User: The target is DNA methylase.

Target sequence: MPEKGKIYARELGIDLDSRDETEYFKWFLACLLFGKPVQQSVASRTYSELVQHGITTPEAIQQAGWDRLVEILDQGHYVRYDYSTADKLLDVSAAVKEHGSFGNFLHECKDVEDVSSHLQEIKGVGPKTVEIFLRDMAHLLRENSPLE

Starting binder: PPYLSEEEFEFDFEKFRFFVRHRGVDLSEEELRELLREAMREYGPHPNYRSFLRFFDRWLREQ

Predicted complex (target, then binder):
């Protein structure tokens, strides 16, 4: 059912079927890049640069810091939104760490609508990022509905 | 013979403001705009991260 021209997690080597919360965060990280009006090839290359530098967890993002994140984003040619995206990556990572993990963040949400609204409460996370994220995540979230 | 439209200049200004904020220097909006114009005179429109870094480090030394 994948629509032509749309990006999905498997195309970036992200295995959402593993049910590993680190893969869920990698997908969200990628969606942050695809949520800006840049060429898909630029966003994909930039995600690959983050992976190659080991920047795939909230902890790694915080440890890298703003300047290093900008440098890595620029290596992917993500230059139009590099500064604001570096801020967004740091803000997202801080928010996720407050919940302990991205898995805990998702588990505390009662349904897909709740995930959408809570993600968008994070500064810089807009509806386009969440649209892309849920395109590949919504069925998994419904299967793992929280208790109550 | 080109210089940026107002829209493109404001886009570059917002980028430069993010950059300067992470340098810990407090400048007024007018000072930031003039400083960006100086950077653009040296590096052309749309200065990249390395251009801002080189420009700003030199500017700080001259203060």
């Amino acid at each position: 059912m994948p629509e032509k021209g749309k990006i999905y997690a498997r195309e970036l080597g992200i295995d959402l079927d593993s049910r590993d919360e680190t893969e869920y965060f990698k997908w969200f990280l990628a969606c942050l890049l695809f949520g800006k009006p840049v060429q898909q090839s630029v966003a994909s290359r930039t995600y690959s640069e983050l992976v190659q530098h080991g920047i795939t967890t909230p902890e790694a993002i915080q440890q890298a810091g703003w300047d290093r994140l900008v440098e890595i984003l620029d290596q992917g040619h993500y230059v139009r939104y590099d500064y604001s995206t570096a801020d967004k990556l740091l803000d997202v990572s801080a928010a996720v760490k407050e919940h302990g993990s991205f898995g805990n963040f998702l588990h505390e949400c009662k349904d897909v609508e709740d995930v959408s609204s809570h993600l968008q409460e994070i500064k810089g996370v807009g509806p386009k990022t969440v649209e892309i994220f849920l395109r590949d995540m919504a069925h998994l979230l419904r299967e793992n509905s929280p208790l109550e | 013979p080109p210089y940026l439209s107002e829209e493109e200049f404001e886009f570059d200004f917002e980028k430069f403001r993010f950059f300067v904020r992470h340098r810990g220097v407090d400048l007024s909006e007018e000072e930031l705009r003039e400083l960006l114009r100086e950077a653009m005179r040296e590096y052309g429109p749309h200065p990249n991260y390395r251009s801002f870094l080189r420009f700003f480090d030199r500017w700080l030394r001259e203060q």

Expert: Every structure and effect on binding described here comes from computation, and none has been measured experimentally.

User: What does Phe19Trp do to the binder?

Expert: Phe19Trp is predicted to be damaging, so the starting design remains the incumbent, the best so far. Phe19, on the binder's first helix, rests against target Tyr83. The mutant cannot be placed reliably on the target, which leaves its contacts unknown, but the larger indole ring may fit this spot poorly.

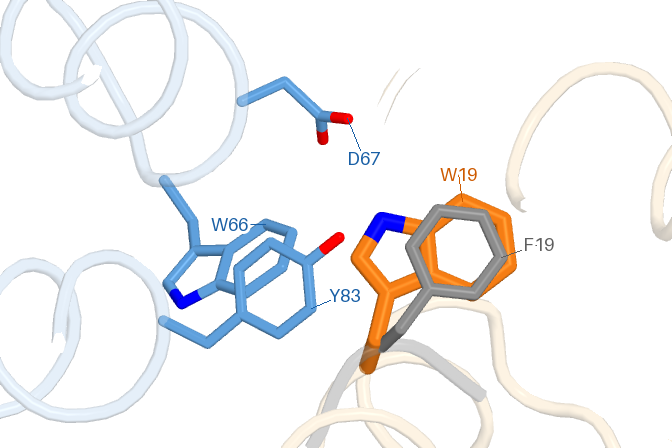
Phe19Trp is overlaid on the incumbent's pose, with the old side chain gray, the new one orange and target Trp66, Asp67 and Tyr83 blue. Throughout, dashed lines are the polar contacts of just the one model drawn; a bond that most other predictions lack is treated as absent in the text.

User: How does His22Trp fare?

Expert: This mutant is predicted to be damaging and is dropped. His22, in helix 1, lies against target Trp66 and hydrogen-bonds to both Trp66 and Asp87. No dependable binding arrangement emerges with tryptophan, which is perhaps too bulky to reproduce that polar geometry.

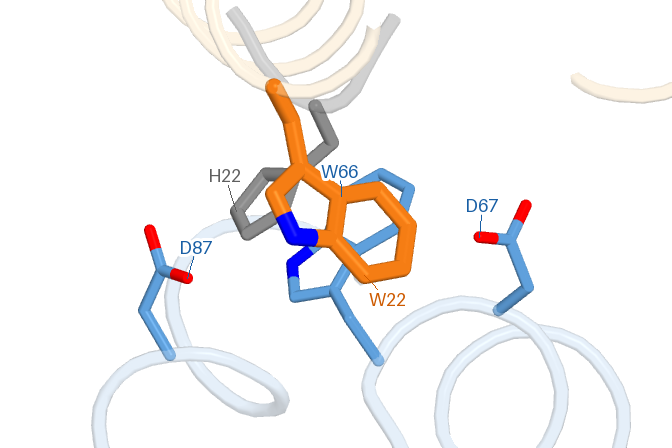
His22Trp is superimposed on the incumbent's pose near target Trp66, Asp67 and Asp87.

User: What about Arg21Val?

Expert: Arg21Val is predicted to be damaging, so arginine stays. From helix 1, it forms a salt bridge with target Asp87. Valine is short and uncharged, and losing that pairing plausibly explains why the mutant's position on the target is uncertain.

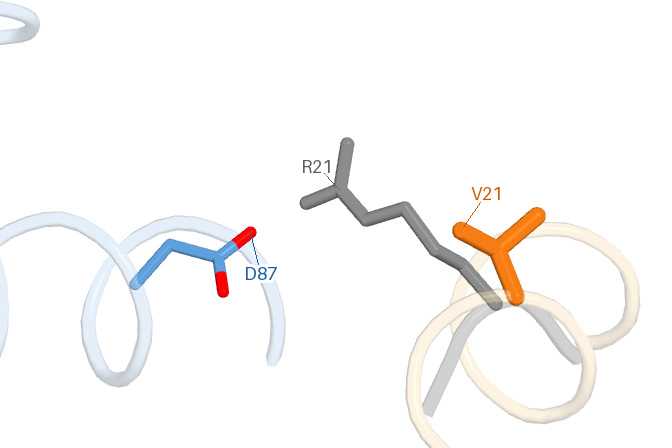
Arg21Val is shown with target Asp87.

User: And His22Tyr?

Expert: The predicted effect is damaging, and the binder keeps His22. Its hydrogen bonds to target Trp66 and Asp87 give way to an unresolved interface. Tyrosine can also hydrogen-bond, but like tryptophan it is larger than histidine and probably puts its polar group elsewhere.

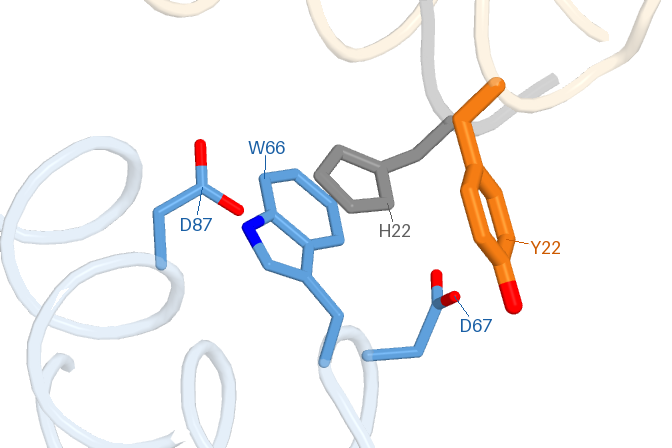
His22Tyr is laid over the incumbent's pose beside target Trp66, Asp67 and Asp87.

User: What happens with Arg23Leu?

Expert: Relative to the incumbent, it is predicted to be damaging and is not kept. Arg23 in helix 1 makes a salt bridge to target Asp67, whereas the mutant has no trustworthy placement. A hydrocarbon side chain presumably offers little to this acidic part of the target.

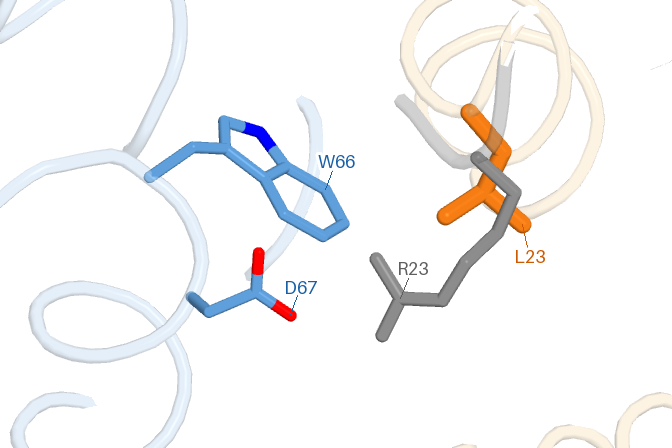
Arg23Leu appears on the incumbent's pose with target Trp66 and Asp67.

User: How does Tyr49Asn compare?

Expert: Tyr49Asn is predicted to be damaging, leaving the incumbent unchanged. Tyr49 reaches from the binder's third helix to hydrogen-bond with target Asp67 and press against Val70, Glu71 and Tyr83. The mutant's binding mode is unclear. Asparagine is polar, but likely lacks the reach and broad ring surface to do both jobs.

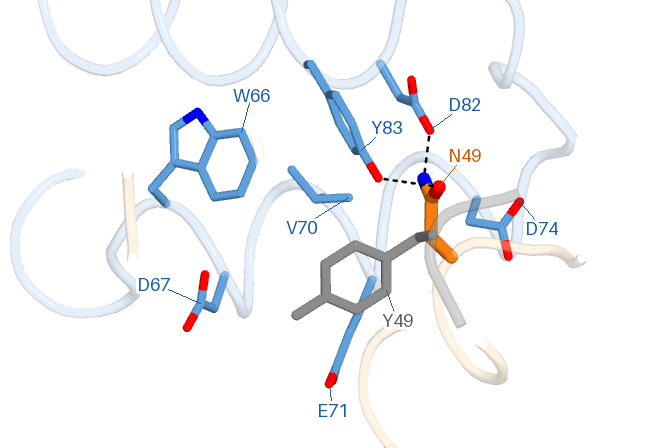
Tyr49Asn is shown among target residues including Asp67, Val70, Glu71 and Tyr83.

User: What is the effect of Lys15Trp?

Expert: It is damaging in the prediction, so lysine is retained. Lys15 in helix 1 hydrogen-bonds to the backbone of target Val79, pairs with the charge of Asp82 and leans on Tyr83. Tryptophan yields no convincing complex, possibly because a neutral ring cannot replace the charged amino group.

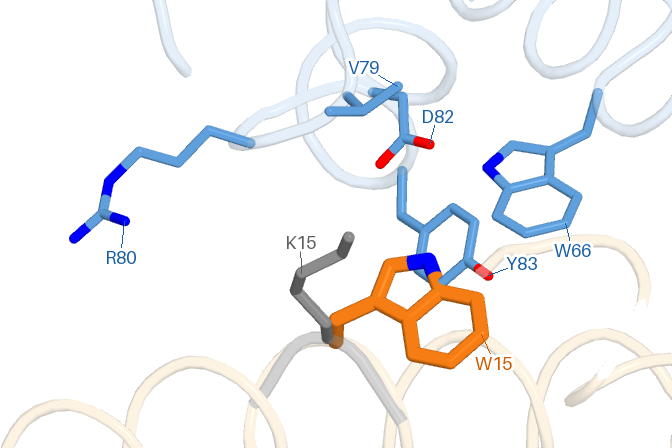
Lys15Trp is overlaid on the incumbent's pose near target Val79, Arg80, Asp82 and Tyr83.

User: And Tyr49Pro?

Expert: This edit is predicted to be damaging and is discarded. The binder's tyrosine spans target Asp67, Val70, Glu71 and Tyr83, while no contacts can be assigned to proline. Like asparagine, it removes the long aromatic side chain, a likely shared cause, and it may also distort helix 3.

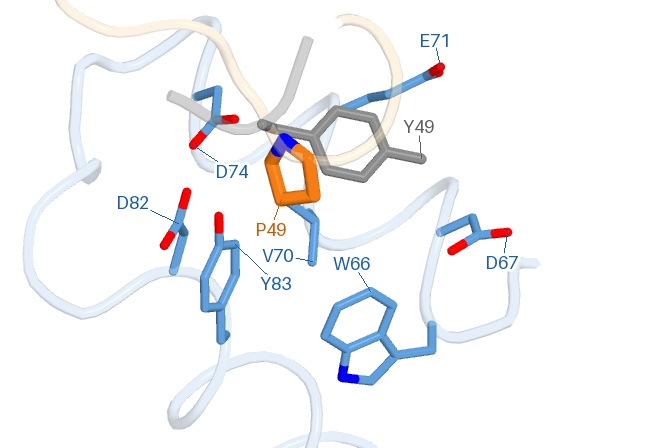
Tyr49Pro is drawn with target residues including Asp67, Val70, Glu71 and Tyr83.

User: What does Lys15Phe do?

Expert: Lys15Phe is predicted to be damaging, and the starting design stands. The mutant does not settle into a credible pose. Phenylalanine could in principle touch target Tyr83, but it cannot supply lysine's bonds to Val79 and Asp82, which suggests that packing alone is insufficient here.

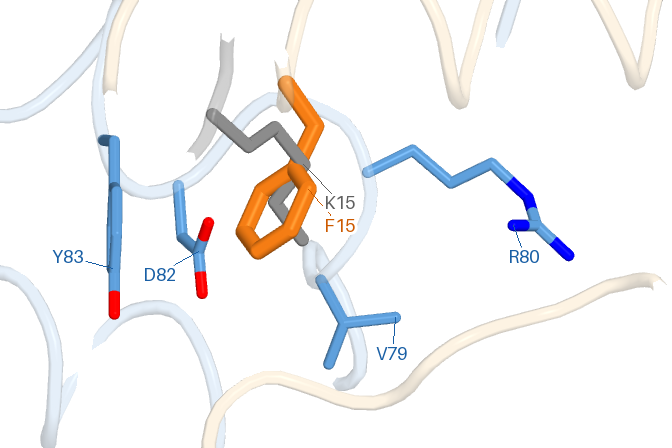
Lys15Phe is shown beside target Val79, Arg80, Asp82 and Tyr83.

User: How about Arg54Glu?

Expert: Arg54Glu is predicted to be advantageous, and this mutant becomes the incumbent. Neither side chain at this helix 3 position touches the target consistently, so contacts do not explain the gain. The charge reversal might act within the binder itself, though that is speculation.

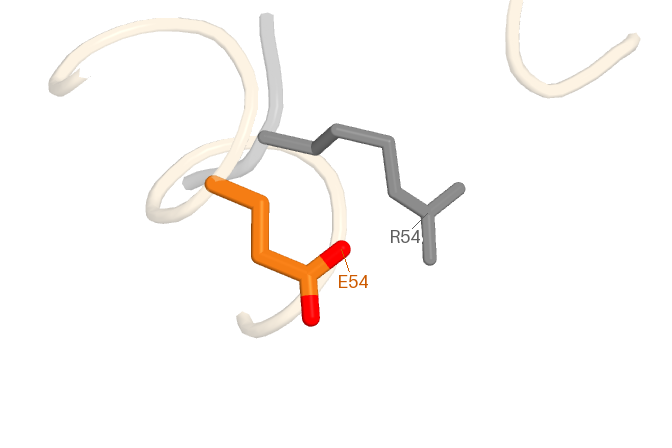
Arg54Glu is shown with no target residue near enough to draw.

User: What comes of Phe52Arg?

Expert: Against the new incumbent, it is predicted to be severely damaging and is rejected. Phe52 in helix 3 only grazes target Tyr83, yet with arginine the complex becomes uncertain. So light a contact hardly explains so large a loss. The ring may help hold the binder's helices together, a role that suits a charged residue poorly.

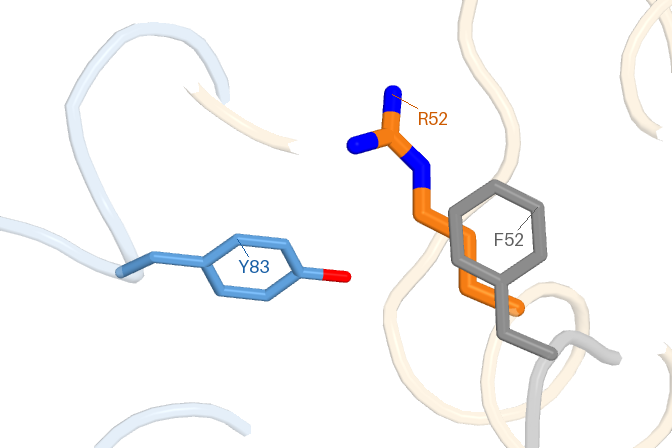
Phe52Arg is drawn next to target Tyr83.

User: And Arg23Lys?

Expert: The edit is predicted to be damaging, so the binder retains Arg23 and its salt bridge to target Asp67. Lysine preserves the charge but gives no reliable pose. Taken with the leucine mutant, this suggests that arginine's reach or its forked guanidinium group matters beyond charge alone.

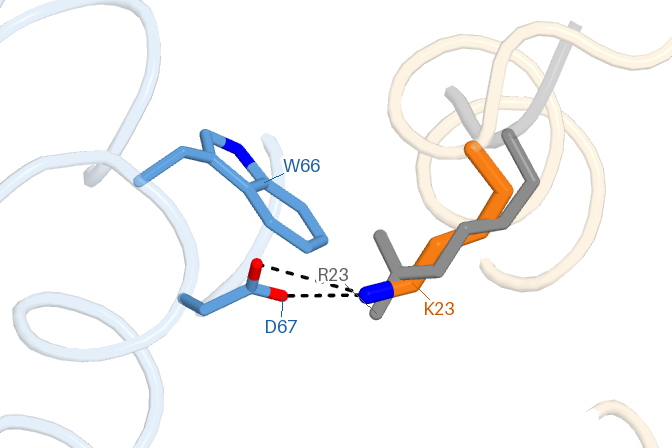
Arg23Lys appears with target Trp66 and Asp67.

User: How does Lys15Ile fare?

Expert: Lys15Ile is predicted to be strongly damaging and is set aside. Lysine engages target Val79, Asp82 and Tyr83, whereas the mutant's contacts cannot be established. Isoleucine, like tryptophan and phenylalanine, lacks a positive tip on a flexible chain, probably the common problem.

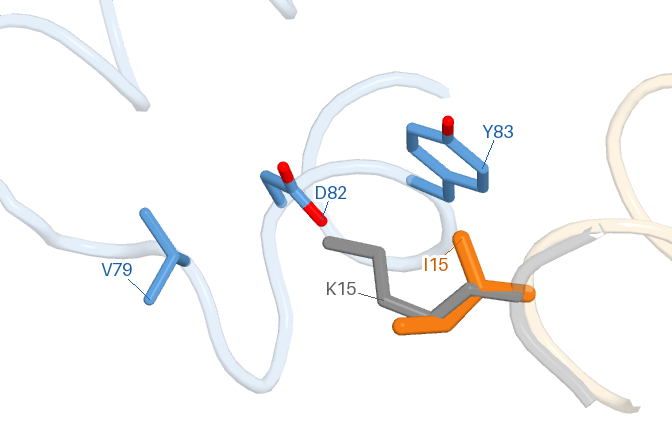
Lys15Ile is superimposed on the incumbent's pose with target Val79, Asp82 and Tyr83.

User: What about His22Gly?

Expert: A highly damaging effect is predicted, and histidine stays. In this incumbent, His22 simply sits against target Trp66, and with glycine the binder's placement is doubtful. Glycine removes that packing surface and may loosen helix 1. Since larger rings also lose, histidine's particular size and polarity seem to suit the site.

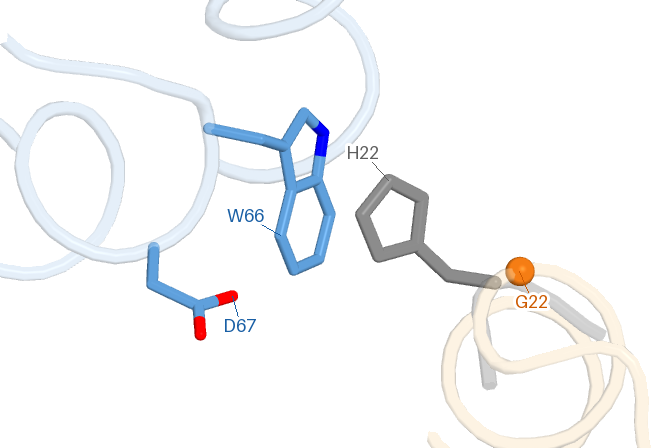
His22Gly is laid over the incumbent's pose near target Trp66 and Asp67.

User: What happens with Phe19His?

Expert: This mutant is predicted to be very damaging, so the incumbent holds. The binder's Phe19 nestles against target Tyr83, while histidine gives no well-defined complex. With both a smaller polar ring and the larger tryptophan disfavored, the position appears to need a nonpolar ring of moderate size.

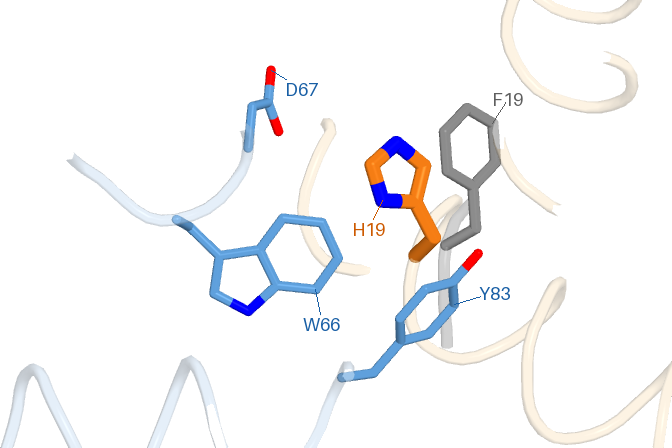
Phe19His is overlaid on the incumbent's pose beside target Trp66, Asp67 and Tyr83.

User: And Phe11His?

Expert: Phe11His is predicted to be advantageous and joins Arg54Glu in the incumbent. Before the edit, Phe11 in helix 1 touches target Arg80. Histidine keeps that contact, adds a hydrogen bond to the Arg80 backbone and also lies against Tyr81, both in a target loop. Elsewhere, binder Tyr49 stops packing against target Asp67. The gain plausibly comes from a ring that can both pack and bond to an exposed backbone group.

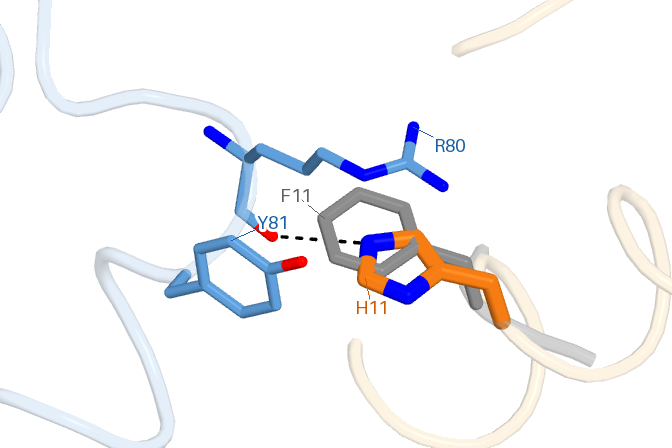
Phe11His is shown with target Arg80 and Tyr81, the previous binder laid onto the new pose.

User: What does Phe18Ile do?

Expert: It is predicted to be strongly advantageous and is carried forward. Phe18 in helix 1 contacts target Tyr83, Ser84 and Asp87. Isoleucine keeps the first two and exchanges Asp87 for Trp66. A compact, branched hydrocarbon may fit better by the target's two aromatic rings, while no longer crowding a carboxylate that prefers polar partners.

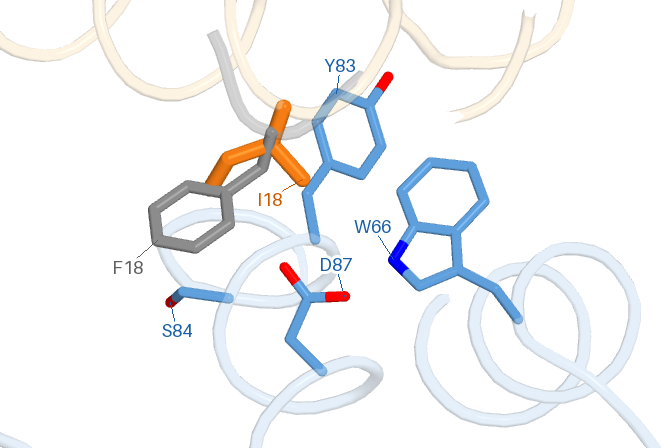
Phe18Ile is drawn with target Trp66, Tyr83, Ser84 and Asp87.

User: Which design is best overall?

Expert: The best is Phe11His+Phe18Ile+Arg54Glu, which is predicted to bind far better than the starting design and has a confidently modelled interface.

Final sequence: PPYLSEEEFEHDFEKFRIFVRHRGVDLSEEELRELLREAMREYGPHPNYRSFLEFFDRWLREQ

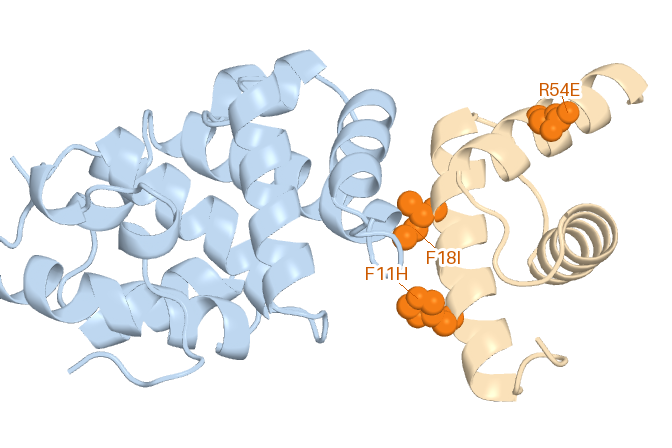
The whole final complex shows the target in pale blue and the binder in pale orange, with Phe11His+Phe18Ile+Arg54Glu as orange spheres.

User: What does this target want from a binder?

Expert: The predictions favor closely fitted packing around target Trp66 and Tyr83, supplied mostly by the binder's first helix. A branched hydrophobic residue at binder position 18 and phenylalanine at 19 touch both rings. From helix 3, Phe52 meets target Tyr83, while Tyr49 covers Val70, Glu71 and Tyr83 and, in the final model, both touches and hydrogen-bonds to Asp67.

Around that patch, they favor positive partners for the target's acids: binder Lys15 for Asp82, Arg21 for Asp87 and Arg23 for Asp67. Small polar rings suit binder positions 11 and 22, where His11 bonds to the backbone of target Arg80 and His22 to target Trp66 and Asp87. Binder Glu8 also pairs with target Arg80, although no mutant tests it, and glutamate is preferred to arginine at binder position 54 without any steady target contact.

The predictions argue against hydrophobic replacements for the binder's Lys15, Arg21 and Arg23, and against even lysine at 23. They also disfavor larger rings or glycine at 22, tryptophan or histidine at 19, asparagine or proline at 49, and arginine at 52.